The surface that this nanobody covered on its target, a DUF5655 domain-containing protein from Oscillospiraceae, was a helical face bordered by loops and short stretches of strand. It offered aromatic and aliphatic side chains to pack against, with charged groups among and beside them.

Target sequence: MTKSLESLRLAEAFFAERPELLSTVRAFLTEAWERWPETEVVTQKSQVTLRGPRPFCALSTHIRFPRMPGPCYVTLSLFLPRSLPDLRGGMAVEPYPGRWANHLPLFHPADLDTQLWGWVAEAQAFRNIKT

Starting binder sequence: QLQLVESGGGLVQAGGSLRLSCTASGSAFQMGWFRQGPGKEREFVAVILIRSGGTYYVDSVKGRFTISRDNAKNTLYLQMNSLKSEDTAVYYCAAIGYGGRGKGYWGKGTRVTVSS

A model of the two together, with the target as the first chain:
Amino acid sequence: MTKSLESLRLAEAFFAERPELLSTVRAFLTEAWERWPETEVVTQKSQVTLRGPRPFCALSTHIRFPRMPGPCYVTLSLFLPRSLPDLRGGMAVEPYPGRWANHLPLFHPADLDTQLWGWVAEAQAFRNIKT
Amino acid sequence: QLQLVESGGGLVQAGGSLRLSCTASGSAFQMGWFRQGPGKEREFVAVILIRSGGTYYVDSVKGRFTISRDNAKNTLYLQMNSLKSEDTAVYYCAAIGYGGRGKGYWGKGTRVTVSS
């Protein structure tokens, strides 16, 4: 048994009250691990965090967007030194100078496209290679 | 401990091309390029995942820059075409090694100046 299997079970349990989101969550976590096998997935009180030496993204359900229909999405948060130009109806916040949290909705596994993985790769590289 | 040595920087006119190289002393699962322009913070340019060959670029260089790797020589390349003045920067090779949560390493950088 590897730590990734136990971590996946805990992450899926975090979303157990929203079973309609599990296909998207599972697809995201599985593909993230295929790209970055050393990634740690940590289930916290309010989010599921992906990290190398530092957190680079997170999945949650509590962040809401006024212009989004219903509650039928998981929110991906990408930690970058910049705001992204188009968050698919999400929002970017700058809690510290030069540190952005870029929040976007994921409705379906099909939303996990090349553009999204480029953003995840940038966040992963930024957080794992400190300047 | 992983060491990275860059080369290939220089002065080039806008519209021109330049190829950067970076030789790594050991194994990495991810290598990439960052850059720091005058008065700016260091920014992501491109990354390659070593095993899959997957590549990712910042939007401003997509279609103009190509990241690649020669596995036999453990060397990372960045082919930069259609260069613009905003590409002027010190370019840093970066790598993420195996073990733990993946420790990151930087090269010393190579300067690229794009003149109008």

All structures and effects on binding described here were inferred by computation, and none was observed in an experiment. Residues are numbered sequentially along each chain, without an antibody numbering scheme.

In the starting model, binder framework residues F34 and F44 lay against the target helix around A125, while binder A94, I96 and W106 gathered around target I129. Binder Q30, L49 and Y56 met the patch containing target R35 and W36. From CDR3, the third complementarity-determining loop, R101 reached out to target E40. Each candidate was made from the running best and compared with it.

## Candidate 1: G100→P

The change G100→P, in CDR3, brought a large predicted gain. Glycine had made no lasting contact with the target, and proline only grazed target E38 and G52. Next door, however, the backbone of binder G99 gained a hydrogen bond to E38, while binder F29 stopped packing against that residue.

Glycine allows many backbone conformations and proline few, so the benefit probably came from holding the loop in a shape suited to the target. This candidate became the running best.

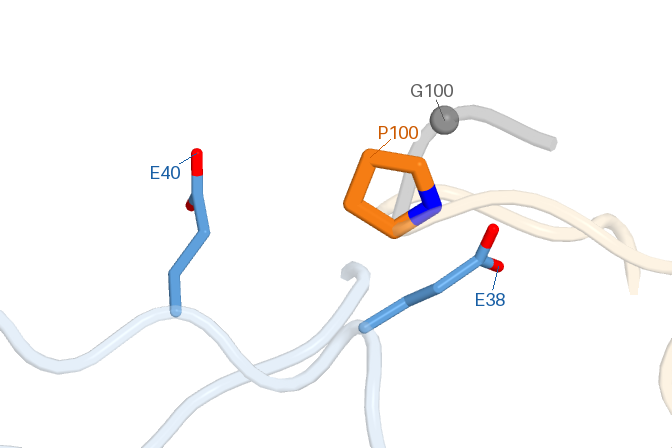
G100→P near target E38 and E40, with the old side chain in gray, the new one in orange and target residues in blue. Each close-up shows one of several predicted models, with close polar atoms joined by dashes; the text follows the consensus of the predictions, so the two can differ.

## Candidate 2: Y56→S and G104→K

Together, Y56→S and G104→K produced a large predicted loss. Binder Y56, just past CDR2, had hydrogen-bonded to target R35 and rested against target W117, G118 and A121. Binder G104, late in CDR3, had lightly touched target N128 and I129.

The variant could not be placed reliably on the target, so its contacts were unknown. Serine lacks the reach and surface of tyrosine, and lysine may have crowded the space beside the CDR3 backbone, but their effects could not be separated. Neither was kept.

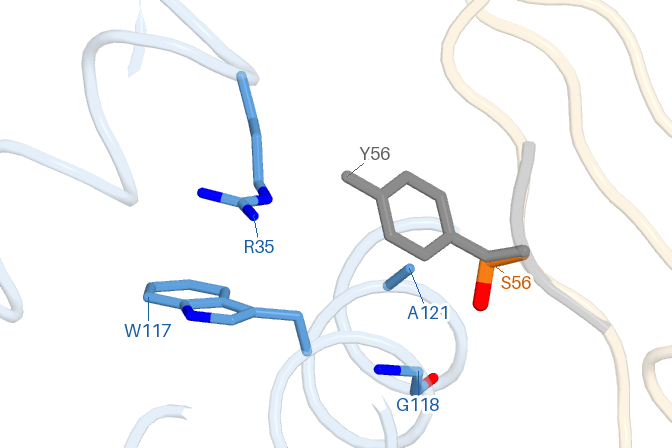
Y56→S, laid onto the earlier design's pose, with target R35, W117, G118 and A121.

## Candidate 3: R101→Y

With R101→Y, the design was inferior by the score. The CDR3 arginine had formed a salt bridge with target E40, although it also sat near the positive charge of target R51. Tyrosine hydrogen-bonded to E40 and packed against it and target G52.

Pairing opposite charges was apparently worth more than the new packing and the relief from R51 combined. Arginine stayed.

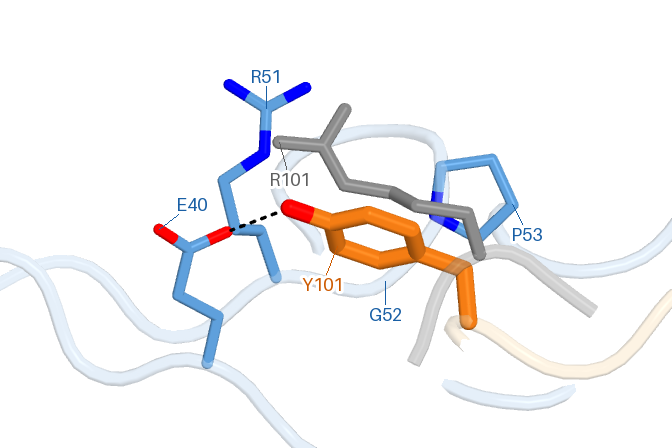
R101→Y among target E40, R51, G52 and P53.

## Candidate 4: P100→Q and R101→Y

A predicted loss followed when P100→Q was combined with R101→Y. Glutamine found no stable partner where proline had skimmed target E38 and G52. Tyrosine merely brushed target P53, and the salt bridge to E40 was gone, as was the backbone hydrogen bond from binder G99 to E38.

That bond had survived R101→Y alone, which supported the idea that proline organized the loop. Since the tyrosine was already unfavorable, the cost of glutamine itself remained uncertain. Both changes were dropped.

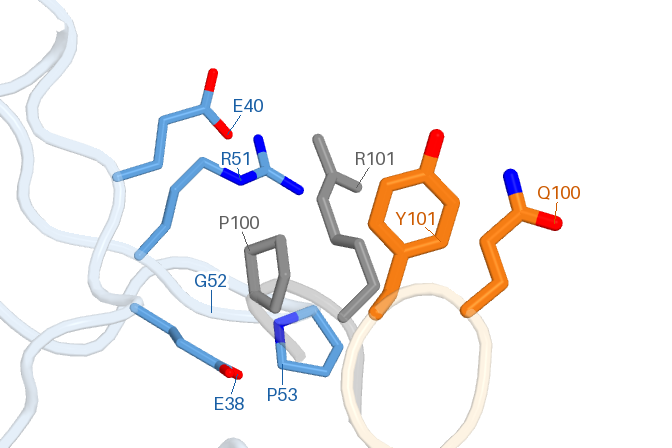
P100→Q and R101→Y with target E38, E40, R51, G52 and P53.

## Candidate 5: Y56→R

Y56→R left the design far inferior by the score. Tyrosine had bonded to target R35 and covered the helix at W117, G118 and A121, whereas the arginine variant had no dependable modelled position.

Arginine would remove the aromatic ring and bring a positive charge near R35, either of which could plausibly hurt. The change, which was discarded, showed that this position was sensitive on its own.

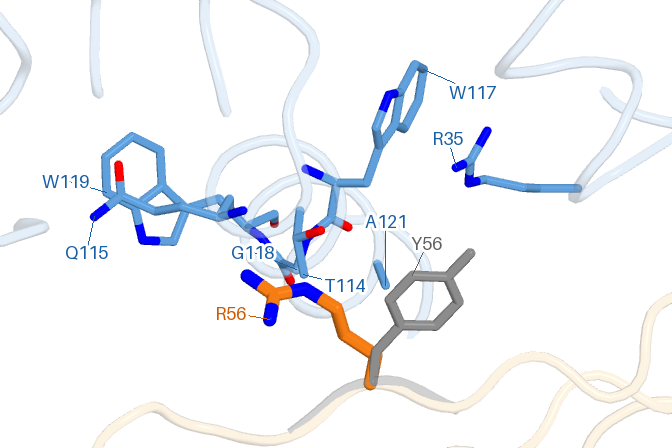
Y56→R, superimposed on the earlier design's pose, near target R35, W117, G118 and A121.

## Candidate 6: F29→S

F29→S, in CDR1, yielded a predicted gain. In the running best, the phenylalanine had lain against target W36 and P37, while serine made only glancing contact with target E38.

The contacts did not explain why less packing was better. Perhaps a small polar side chain was easier to accommodate beside this acidic loop residue. S29 joined P100 in the running best.

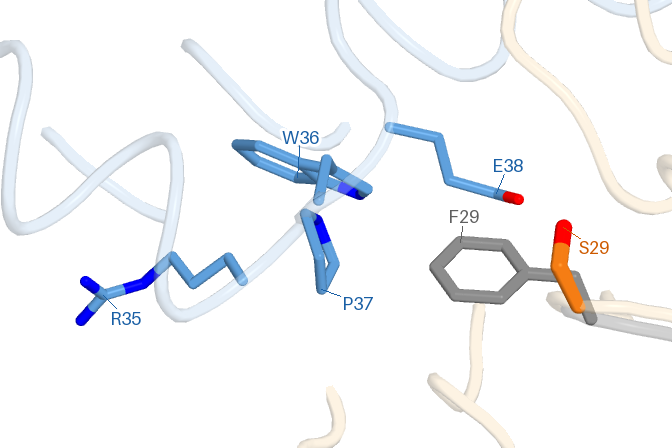
F29→S beside target R35, W36, P37 and E38.

## Candidate 7: L49→M

The CDR2 change L49→M resulted in a predicted loss. Leucine had packed against target R35 and W36, and methionine retained only W36. Elsewhere, binder Y56 gained packing on both residues and binder R101 gained a hydrogen bond to the backbone of target G52, but binder Q30 lost its hydrogen bond to W36.

Even an exchange between similar hydrophobic residues thus shifted contacts across the modelled interface, and what was lost seemingly outweighed what was added. The running best kept leucine.

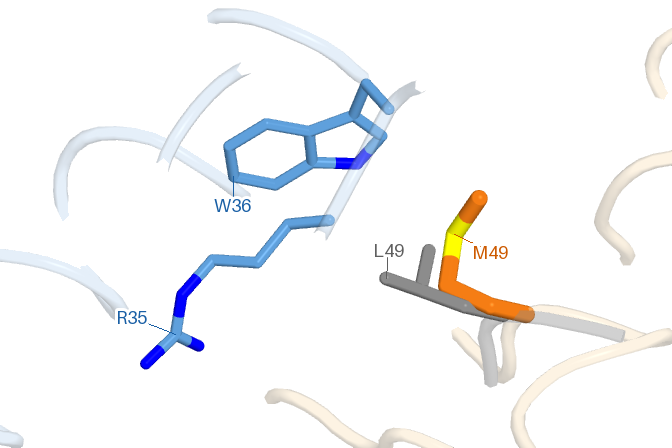
L49→M next to target R35 and W36.

## Candidate 8: A94→R

A94→R, at the base of CDR3, was about level with the running best by the score. Arginine preserved the contact that alanine had made with target I129 and added a hydrogen bond to the backbone of target A125. Binder F44 also picked up target F126.

In exchange, binder I96 lost its packing on target N128 and I129, and binder W106 lost its hydrogen bond to the backbone of target K130. The larger side chain appeared to gain contacts at its neighbors' expense, and it was not carried forward.

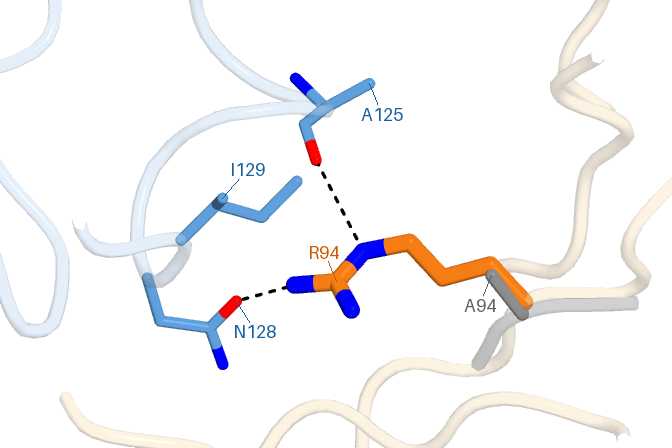
A94→R with target A125, N128 and I129.

## Candidate 9: Q30→R

A large predicted loss came with Q30→R. This CDR1 glutamine had linked target W36 and Q124 through hydrogen bonds, and with arginine no trustworthy arrangement of the complex emerged.

A glutamine amide can both donate and accept hydrogen bonds. The arginine side chain is longer, charged and only a donor, so it probably fitted these partners poorly. Glutamine was retained.

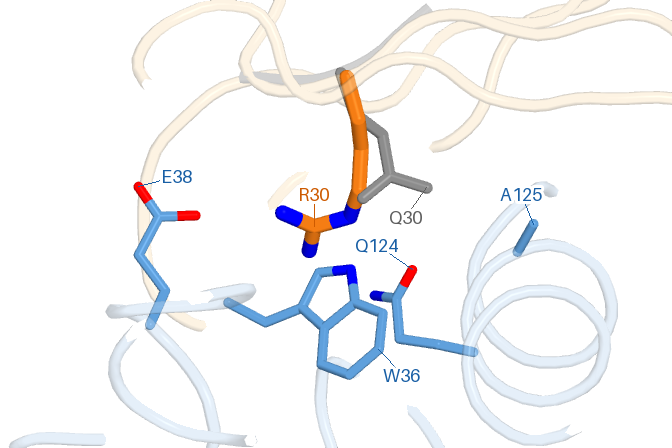
Q30→R near target W36, E38, Q124 and A125.

## Candidate 10: Y56→W

The candidate carrying Y56→W was far inferior by the score. Tyrosine had supplied a hydrogen bond to target R35 and packing against W117 and A121, while the placement of the tryptophan variant was too uncertain to interpret.

Aromatic character alone was evidently insufficient. Tryptophan is bulkier and lacks the hydroxyl, suggesting that the site favored the particular shape and polar tip of tyrosine. The running best was unchanged.

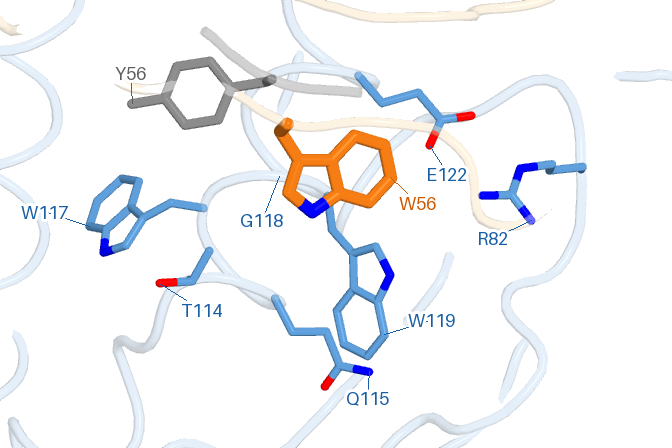
Y56→W with target residues including R82, W117, G118 and E122.

## Candidate 11: G104→L

G104→L caused a large predicted loss. Glycine had sat at the margin of target N128, I129 and K130, scarcely touching them, and the leucine variant found no convincing position on the target.

A residue can matter despite making little contact. There may have been no room for a bulky side chain, or CDR3 may have needed a backbone conformation that glycine adopts easily. Either reading would also fit the earlier candidate containing G104→K. Glycine remained.

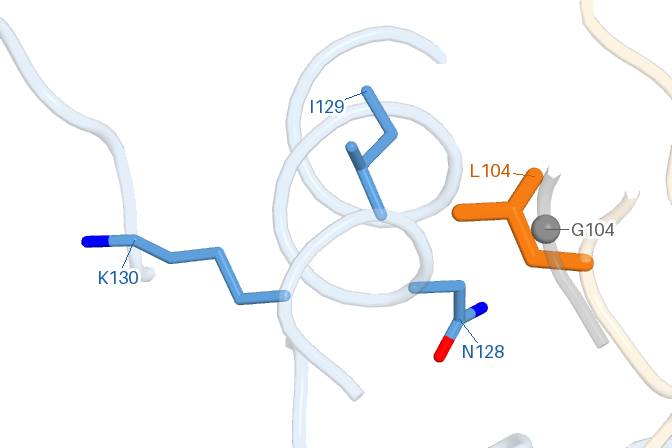
G104→L alongside target N128, I129 and K130.

## Candidate 12: Q30→N

By the score, Q30→N was far inferior. Asparagine kept the hydrogen bond to target Q124 but lost the one to target W36.

It carries the same amide as glutamine on a chain shorter by one methylene group. Taken with the arginine result, this suggested that the position needed the appropriate reach as well as suitable polar chemistry. The change was set aside.

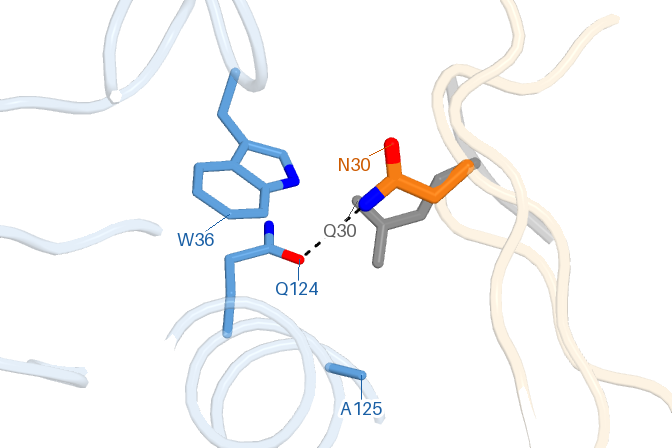
Q30→N with target W36, Q124 and A125.

## Candidate 13: Y56→I and I96→Q

Pairing Y56→I with I96→Q gave a large predicted loss. Binder Y56 had engaged target R35, W117 and A121, and binder I96, in CDR3, had leaned on target N128 and I129. The new complex was not modelled with enough confidence to assign contacts.

Isoleucine offers neither a flat ring nor a hydroxyl, and earlier results made the loss of tyrosine a likely cause. This pair could not reveal the effect of I96→Q, and neither change was adopted.

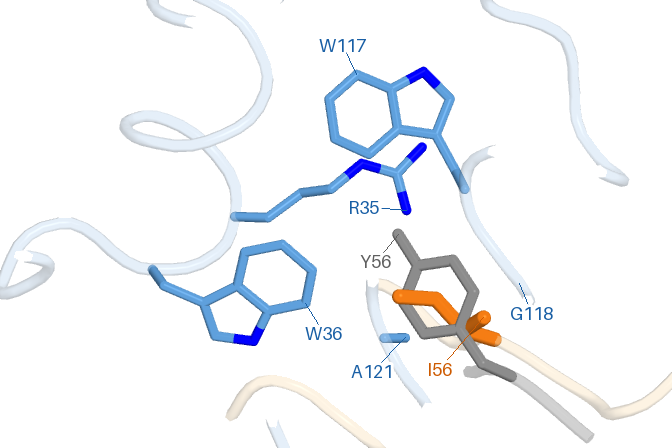
Y56→I near target R35, W36, W117, G118 and A121.

## Candidate 14: L49→M and I96→Q

The combination of L49→M and I96→Q was superior by the score. Methionine again touched target W36 without R35, and glutamine kept target N128 while releasing I129. Binder Q30 lost its hydrogen bond to W36 but now packed on I129, which binder F34 no longer contacted. Binder Y56 gained packing on W36, and binder R101 bonded to the backbone of target G52.

Because L49→M alone had been a predicted loss on the same background, I96→Q made the difference in this pair. A polar amide may have suited the neighborhood of N128, although whether it needed the methionine was untested. The result also showed that the bond from Q30 to W36 was dispensable in this setting. Both changes entered the running best.

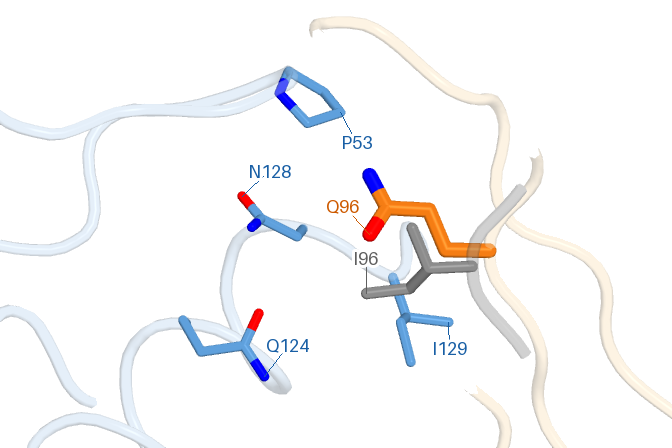
I96→Q among target P53, Q124, N128 and I129.

## Candidate 15: Y56→D and P100→K

Y56→D with P100→K led to a large predicted loss. Tyrosine had bonded to target R35 and packed against W36, W117 and A121, while proline by now rested on target E40. No reliable binding geometry was obtained for the variant.

Aspartate near R35 and lysine near E40 might look complementary in charge. Any such attraction presumably failed to make up for the lost ring packing or loop restraint, though neither change could be blamed individually. Both were rejected.

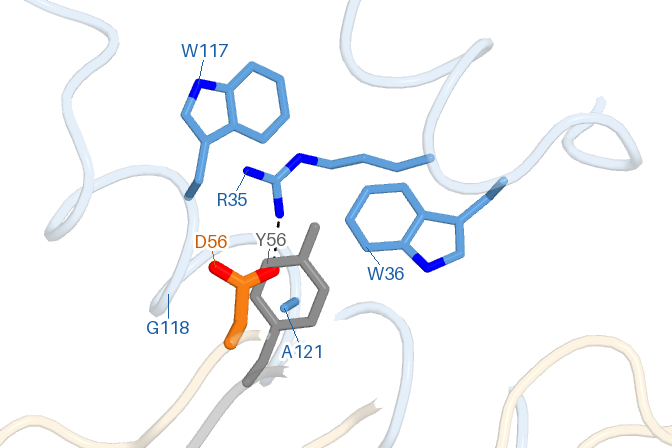
Y56→D with target R35, W36, W117, G118 and A121.

## What the predictions favored

The best design overall was candidate 14, which carried F29→S, L49→M, I96→Q and G100→P. It was far superior to the start by the score, and its interface was predicted with confidence.

Final binder sequence: QLQLVESGGGLVQAGGSLRLSCTASGSASQMGWFRQGPGKEREFVAVIMIRSGGTYYVDSVKGRFTISRDNAKNTLYLQMNSLKSEDTAVYYCAAQGYGPRGKGYWGKGTRVTVSS

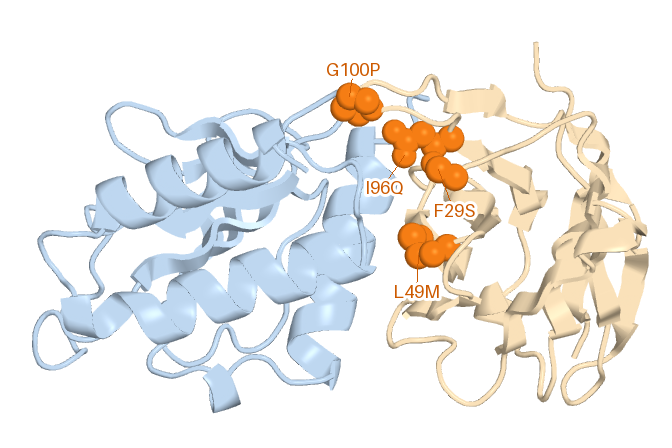
The whole final complex, with the target in pale blue, the binder in pale orange and side chains that differ from the start as orange spheres.

The predictions favored tyrosine at binder position 56, where a ring could pack against target W36, W117 and A121 alongside a hydrogen bond to R35. They favored the full length of glutamine at position 30, reaching target Q124. In CDR3, they preferred proline at 100, accompanied by the backbone bond from G99 to target E38, a positively charged arginine at 101 facing target E40, and glycine at 104. Binder F34, F44 and W106 provided aromatic packing along the target from E122 to T131, although they were never varied.

Serine was preferred to phenylalanine at binder position 29, and methionine at 49 was favored only in company with glutamine at 96. The changes to avoid, by these predictions, were replacing Y56 even with another aromatic residue, shortening Q30 or making it longer and charged, adding bulk at G104, and trading the salt bridge of R101 for a neutral ring.